User: How can a nanobody grip a largely helical surface where greasy side chains lie among polar and charged ones? The target is a winged helix-turn-helix transcriptional regulator from Sediminibacterium.

Target: MVTTNFNSRFIDNPLNCPVTRAMSIIGGKWKPIILNCIGDKQIRFGKLNQIIPSISNKVLSSELKEMENFGLIKRVEYTEMPPRVEYSLTTAGKTLLPILHELASWGNTNTAKKIIKEFA

Starting nanobody: QVQLQESGGGLVQPGGSLRLSCAASGLTFIFFDRSWYRQAPGKERELVATTSYLGIVIQYADSVKGRFTISRDNAKNTVSLQMNSLKPEDTAVYYCNLKRLLFYGSEDYWGQGTQVTVSS

This is the structural model for those sequences.
């Protein structure tokens, strides 16, 4: 007879679940949107704000900083007049694109749209 | 300059089969949803089948479920539609579509269409 003992502290830590870990990194309202908008491009802060007009400058700035700290995006500053700052996905960040597009595809299903319509 | 080349249309008897294929070239972004639409004379264009890039999210119109199968070959950037048990109601121009779902809308590409005619 094989007896399995679990440490309850490990079971109670949601970050032991790989899906929960992923959502802690890319979850929330803005990070998936920003990652998708950057895509394979190199893009200015101002252009991102133009594409996502509902995000405030302060929130966009903090989201970009956090994603940079996570190593998902890189920030490049060009010394020109006026100064230009651009963002692009790192190699790690690019690995998220196909995953995000599968999520987007599910979000575009009749099932997902019906859920939003009923509980919004 | 993204180009979509459809093939495989034609005339077939009721109960017959046909396989449509669509090859994409000129892509820099590849994680599109891949779809087949159709338009019969005097009717609006309607979705027939769609698959996400990884094939995890697949949807069919109710009228074709169990008869049509969408598939993709990502290495060749192709999407196919196997059409079995064809009916006169399936007569239409069939269009290939690549769609990238974005916050501010979608990026869509369309083929020129291929005629499918089901008649005795």
């Amino acid at each position: 007879m094989v007896t399995t003992n679990f440490n309850s502290r490990f079971i109670d830590n949601p970050l032991n679940c790989p899906v929960t870990r992923a959502m802690s990194i890319i979850g929330g309202k803005w990070k998936p949107i920003i990652l998708n908008c950057i895509g394979d491009k190199q893009i200015r802060f101002g252009k991102l704000n133009q594409i996502i007009p509902s995000i405030s400058n302060k929130v966009l700035s903090s989201e970009l900083k956090e994603m940079e700290n996570f190593g998902l995006i890189k920030r490049v500053e060009y010394t020109e007049m006026p100064p230009r700052v651009e963002y692009s996905l790192t190699t790690a960040g690019k690995t998220l694109l196909p995953i995000l597009h599968e999520l987007a595809s599910w979000g575009n299903t009749n099932t997902a749209k019906k859920i939003i319509k009923e509980f919004a | 300059q993204v180009q979509l080349q459809e093939s495989g249309g034609g005339l077939v008897q009721p109960g017959g089969s046909l396989r449509l294929s669509c090859a994409a070239s000129g892509l820099t972004f590849i994680f599109f949803d891949r779809s087949w639409y159709r338009q019969a004379p005097g009717k609006e264009r309607e979705l027939v089948a769609t698959t996400s890039y990884l094939g995890i999210v697949i949807q069919y119109a109710d009228s074709v479920k169990g008869r049509f199968t969408i598939s993709r070959d990502n290495a060749k950037n192709t999407v196919s539609l196997q059409m079995n048990s064809l009916k006169p109601e399936d007569t239409a121009v069939y269009y290939c579509n690549l769609k990238r779902l974005l916050f501010y809308g979608s990026e869509d590409y369309w083929g020129q269409g291929t005629q499918v005619t089901v008649s005795s």

Advisor: It has to cover the nonpolar patches while giving buried polar groups hydrogen-bond partners. At the start, its CDR1 and CDR2 loops lie along the target helix bearing His101, Glu102 and Ser105, while CDR3 reaches target Ile33, Asn36 and Ile52. Numbering is sequential along each chain, not by an antibody scheme. All structures and outcomes here are predictions, with no measured affinities behind them.

User: Taking that nanobody as the template, what do L101F and F103Y do?

Advisor: The variant scores above it and becomes the template. In CDR3, Phe101 keeps leucine's contacts with target Asn36, Ala104 and Asn108. Tyr103 still covers target Ile33 and Ile52, adding Pro53 and a hydrogen bond to Ser54. Its hydroxyl plausibly suits this patch's polar rim, though either edit could be responsible.

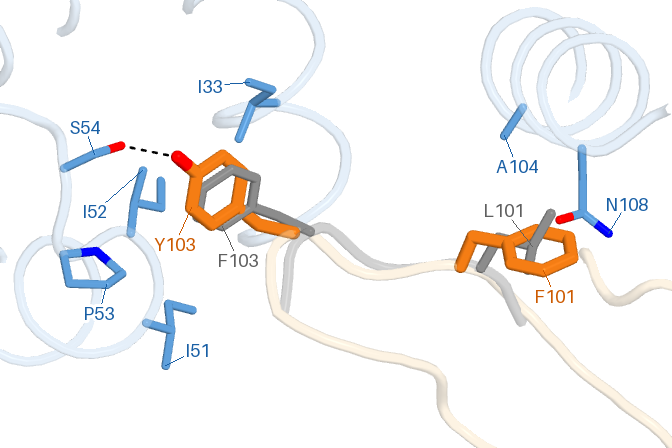
F103Y and L101F near target Ile33, Ser54 and Asn108, with old side chains gray, new ones orange and target residues blue. In every panel, a dashed line is a polar contact in that particular model; the description keeps to bonds found in a majority of the models.

User: What about D33S with S52T?

Advisor: This scores far below the template, with no reliable docking. The binder's Asp33 hydrogen-bonds to target His101 and Ser105, and its Ser52 to Glu102. A shorter serine may fall short, or threonine's methyl may crowd the site.

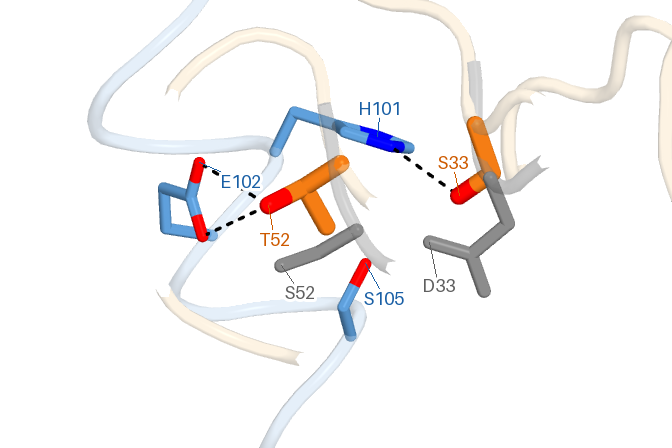
S52T and D33S beside target His101, Glu102 and Ser105.

User: And Y53R with Y104I?

Advisor: The pair underperforms badly in silico, and its placement is uncertain. The binder's Tyr53 bonds to target His101 and Glu102 through backbone, while Tyr104 only grazes Ile51. Those contacts do little to explain the drop.

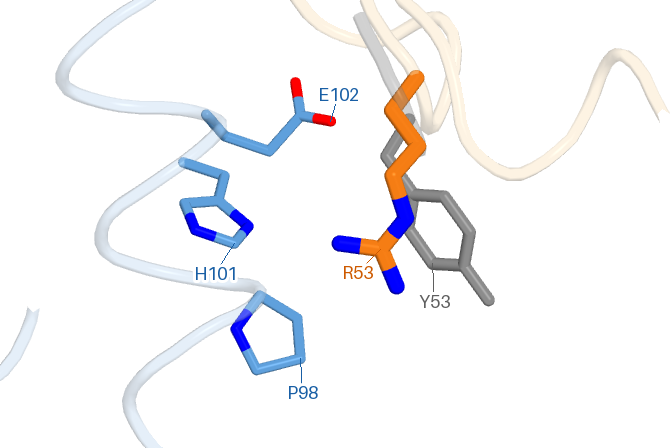
Y53R near target Pro98, His101 and Glu102.

User: How do F29M and L102R fare?

Advisor: They score far below the template, without a trustworthy pose. The binder loses Phe29's ring against target Gly39 and Asp40, and gains a charge where Leu102 skims Asn36. Either might unsettle a loop.

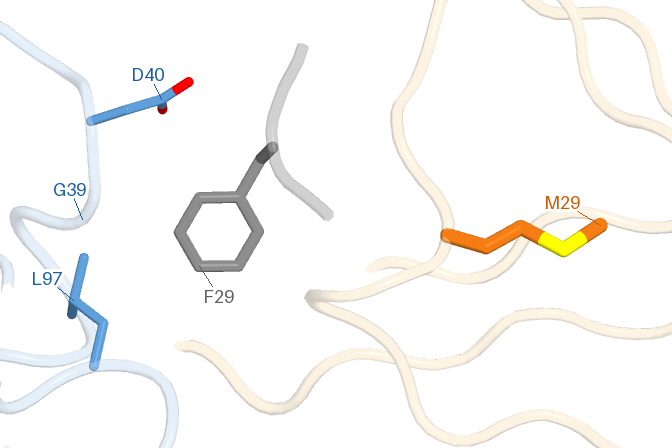
F29M, laid onto the template's pose, near target Gly39, Asp40 and Leu97.

User: What happens with F32Y and Y103H?

Advisor: The variant underperforms in silico. Binder residue 32 hardly meets target His101 either way. His103 keeps the bond to target Ser54 but loses Pro53, suggesting that ring size or greasiness also matters.

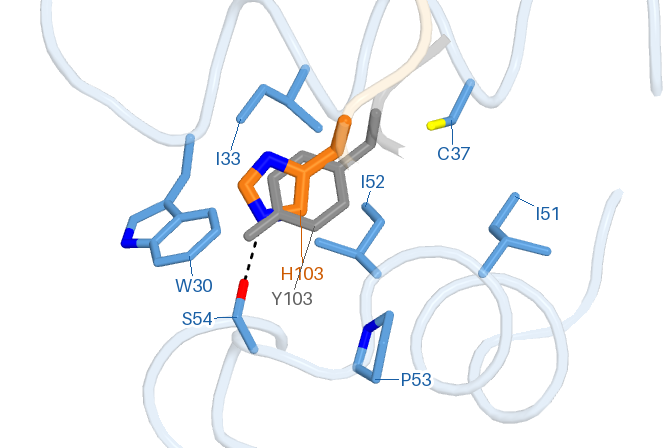
Y103H among target Ile33, Ile52, Pro53 and Ser54.

User: And F31Y with I56T?

Advisor: Together they outperform the template in silico and are carried forward. In CDR1, Tyr31 retains phenylalanine's contacts with target Leu97, Pro98 and His101. In CDR2, Thr56 replaces nonpolar contact with target Glu102 by backbone and side-chain hydrogen bonds. A hydroxyl suits a carboxylate, making this the likelier, though unisolated, cause.

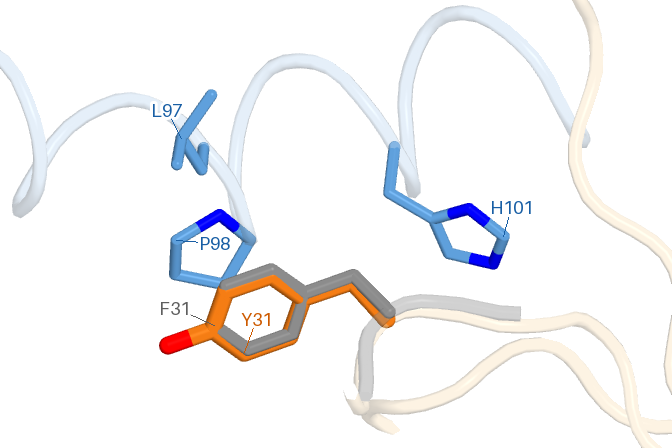
F31Y beside target Leu97, Pro98 and His101.

User: What comes of Y53V and L102P?

Advisor: The result scores far below the template and finds no dependable pose. The binder's Tyr53 makes a backbone bond to target Glu102, and Leu102 only brushes Asn36. Branched valine or rigid proline could distort these loops.

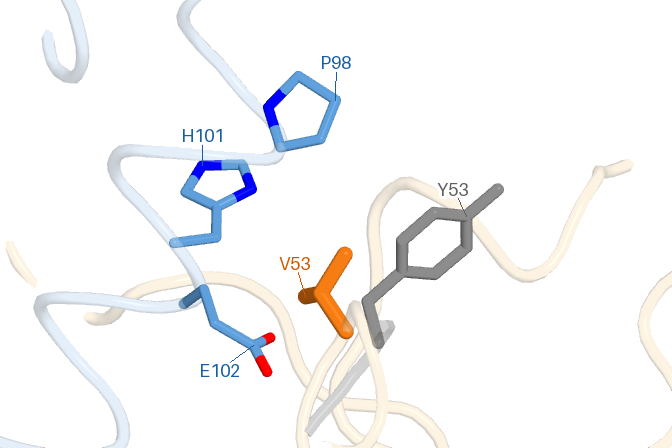
Y53V near target Pro98, His101 and Glu102.

User: How about F32S and L54F?

Advisor: This variant scores below the template. Ser32 gains a backbone bond to target His101, and Phe54 adds target Pro98 to its Glu102 contacts. However, the binder's Tyr31 and Asp33 lose their backbone bonds to His101, so CDR1 may have shifted.

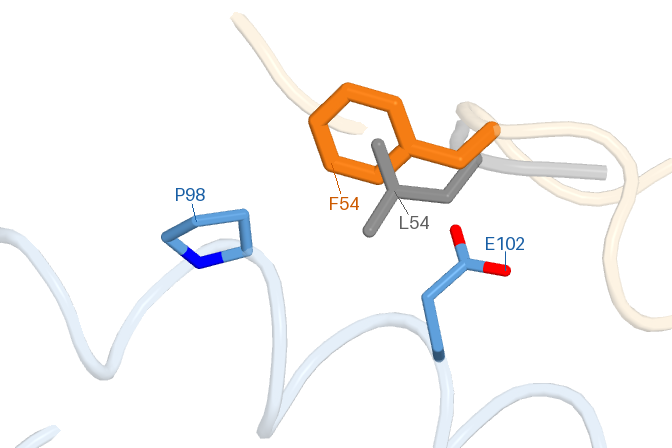
L54F beside target Pro98 and Glu102.

User: And F101L with Y103F?

Advisor: That reversal underperforms in silico. Leu101 makes the same contacts as phenylalanine, but Phe103 gives up target Pro53 and the Ser54 bond. This supports the earlier pair without separating its members.

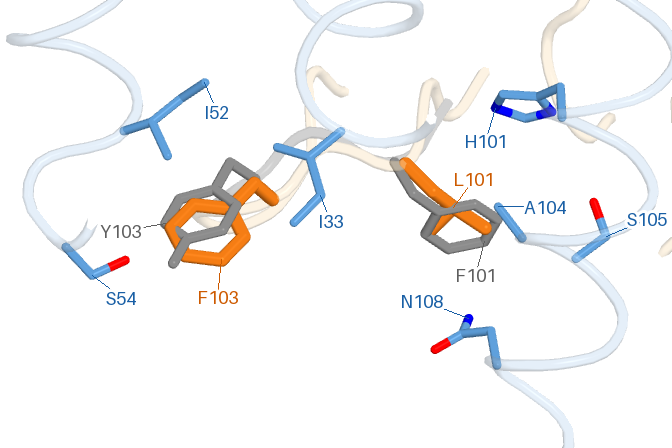
Y103F and F101L near target Ile33, Ile52, Ser54 and Asn108.

User: What do Y31L and D33M do?

Advisor: They score below the template. Leu31 preserves tyrosine's contacts, whereas Met33 merely rests against target Ser105. Losing aspartate's hydrogen bonds to target His101 and Ser105 is the probable cost.

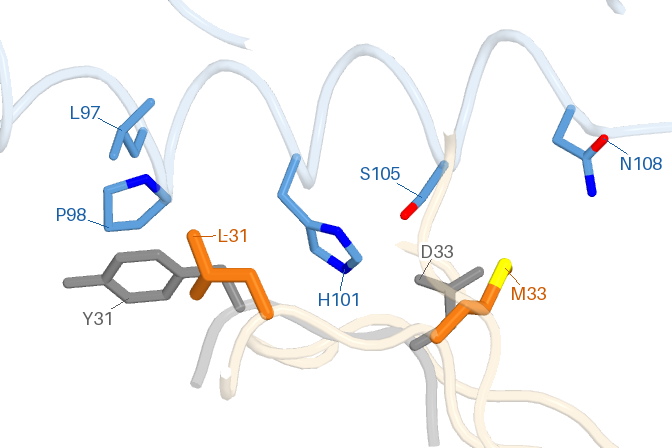
Y31L and D33M near target Leu97, Pro98, His101 and Ser105.

User: What about R100Y with Y103G?

Advisor: In silico, the pair underperforms. Tyr100 removes a positive charge near target Lys41, bonds to Asn36 and touches His101. But Gly103 has no side chain to cover the target's isoleucines or reach Ser54, which may outweigh those gains.

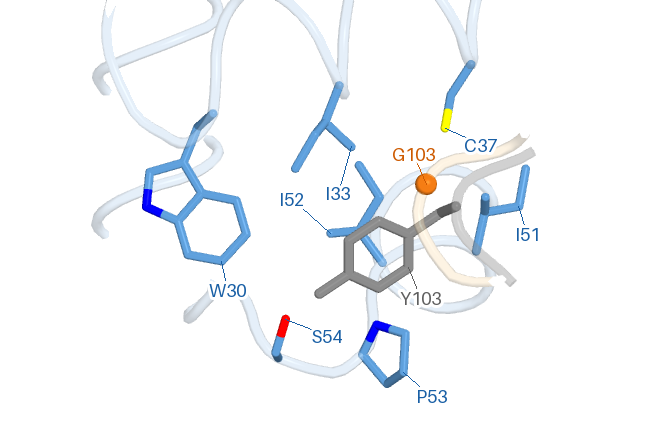
Y103G near target Ile33, Cys37, Ile52 and Ser54.

User: And Y103S with Y104N?

Advisor: These score far below the template. Ser103 keeps a hydroxyl but makes only glancing contacts and no bond to target Ser54, while Asn104 loses target Pro53. Small polar residues seem to leave this greasy patch uncovered.

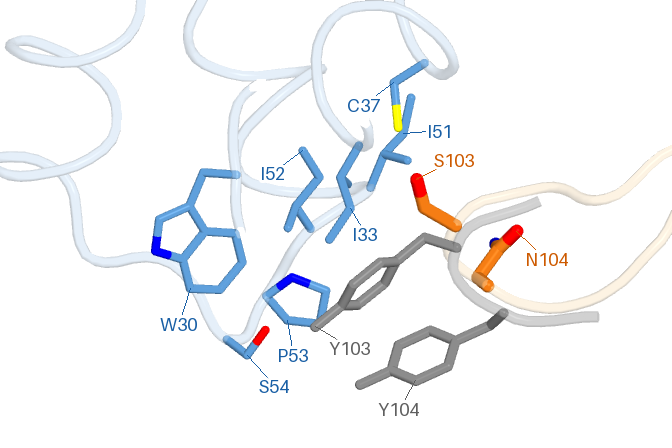
Y103S and Y104N near target Ile33, Ile51, Ile52 and Pro53.

User: How do F32Y and L102T compare?

Advisor: They underperform the template in silico. Tyr32 has no lasting target contact, and Thr102, like leucine, just skims target Asn36. The contacts leave this result unexplained.

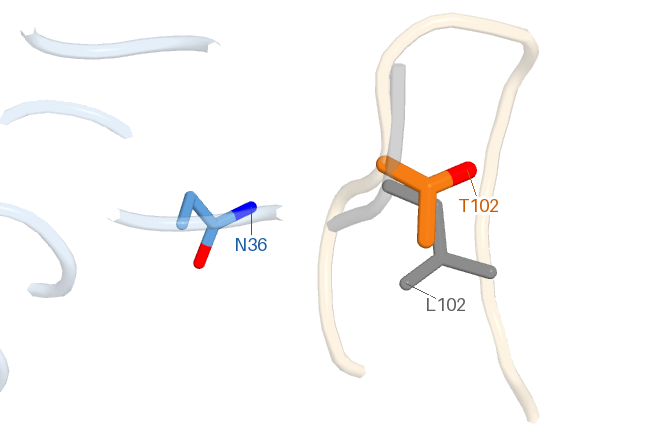
L102T beside target Asn36.

User: What happens with G55L and Y104D?

Advisor: The variant scores far below the template and cannot be placed reliably. The binder's Gly55, at the edge of target Glu102, may permit a turn that leucine resists. Aspartate puts a charge where Tyr104 lay against nonpolar target Pro53.

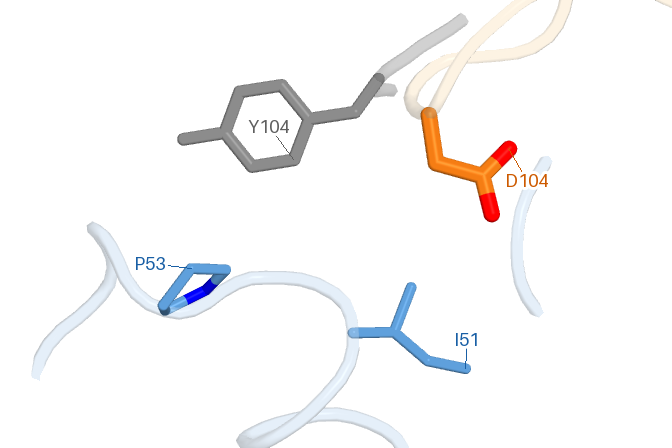
Y104D near target Ile51 and Pro53.

User: And T28D with L102W?

Advisor: This scores below the template. Asp28 loses threonine's faint contact with target Asp40, perhaps through charge repulsion. Trp102 gains packing against target Asn36 and His101, but the binder's Tyr31 and Asp33 lose their backbone bonds to that histidine, a possibly poor trade.

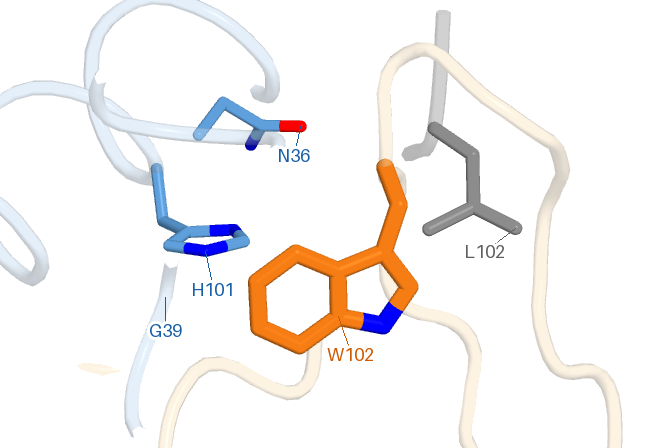
L102W near target Asn36, Gly39 and His101.

User: What about Y53F and L54F?

Advisor: The combination underperforms in silico. Both backbone bonds to target Glu102 survive and Phe54 reaches Pro98, but the binder's Tyr31 loses packing against target Leu97 and His101. Both variants containing Phe54 disturb CDR1, hinting at crowding.

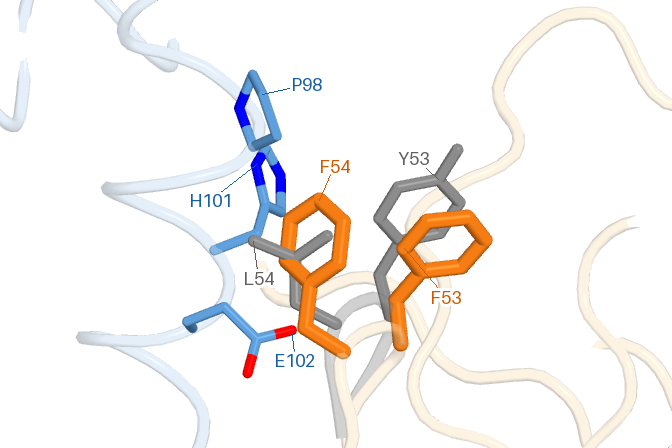
L54F and Y53F beside target Pro98, His101 and Glu102.

User: And F32L with Y104M?

Advisor: This variant scores above the template and replaces it. Leu32 still only grazes target His101, and Met104 keeps tyrosine's contact with Pro53. The binder's Phe101 gains target His101 and Ser105, and Arg100 no longer sits near target Lys41, although Tyr103 loses Pro53 and Asp33 a backbone bond. The benefit may be indirect and cannot be assigned to either edit.

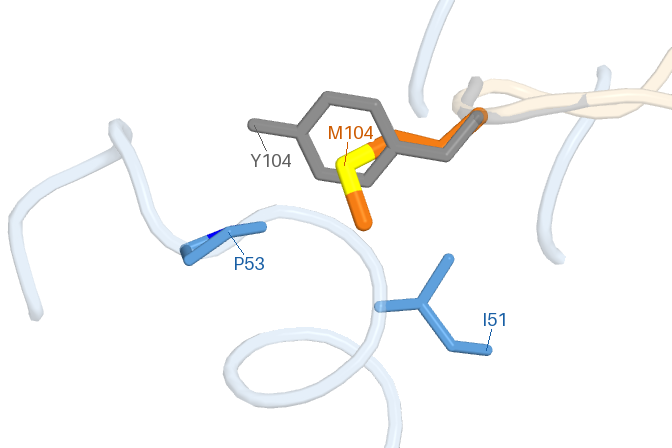
Y104M beside target Ile51 and Pro53.

User: Which design is best overall?

Advisor: That one, which carries F31Y, F32L, I56T, L101F, F103Y and Y104M. It scores far above the start, with moderate confidence in its predicted interface.

Final nanobody: QVQLQESGGGLVQPGGSLRLSCAASGLTFIYLDRSWYRQAPGKERELVATTSYLGTVIQYADSVKGRFTISRDNAKNTVSLQMNSLKPEDTAVYYCNLKRFLYMGSEDYWGQGTQVTVSS

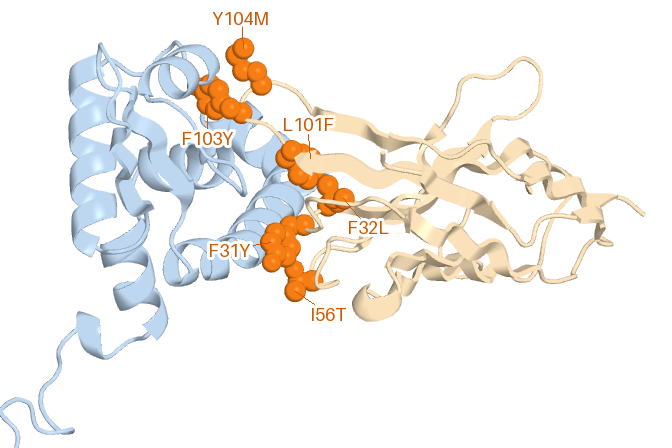
The final complex, with target pale blue, binder pale orange and side chains that differ from the start as orange spheres.

User: So what does this target want from a binder?

Advisor: Along the helix, the predictions favor polar partners surrounded by nonpolar packing. The binder's Asp33 bonds to target His101 and Ser105, while Ser52, Thr56 and backbone bonds at 53 and 54 engage Glu102. Around them, Tyr31 covers target Leu97 and Pro98, Val57 meets Trp106, and Phe101 lies over Ala104 and Asn108.

At the target's isoleucine patch, they favor a large ring with a hydroxyl at binder position 103, reaching target Ser54, and a sizeable, largely nonpolar side chain at 104 against Pro53. Near target Asp40, the binder's Phe29 supplies packing and Arg100 a salt bridge.

They disfavor shrinking binder residue 103, small polar or charged residues at 104, replacing Asp33 or Tyr53, and extra bulk at 54, 55 or 102. Every edit came paired, so these single-position preferences remain inferences.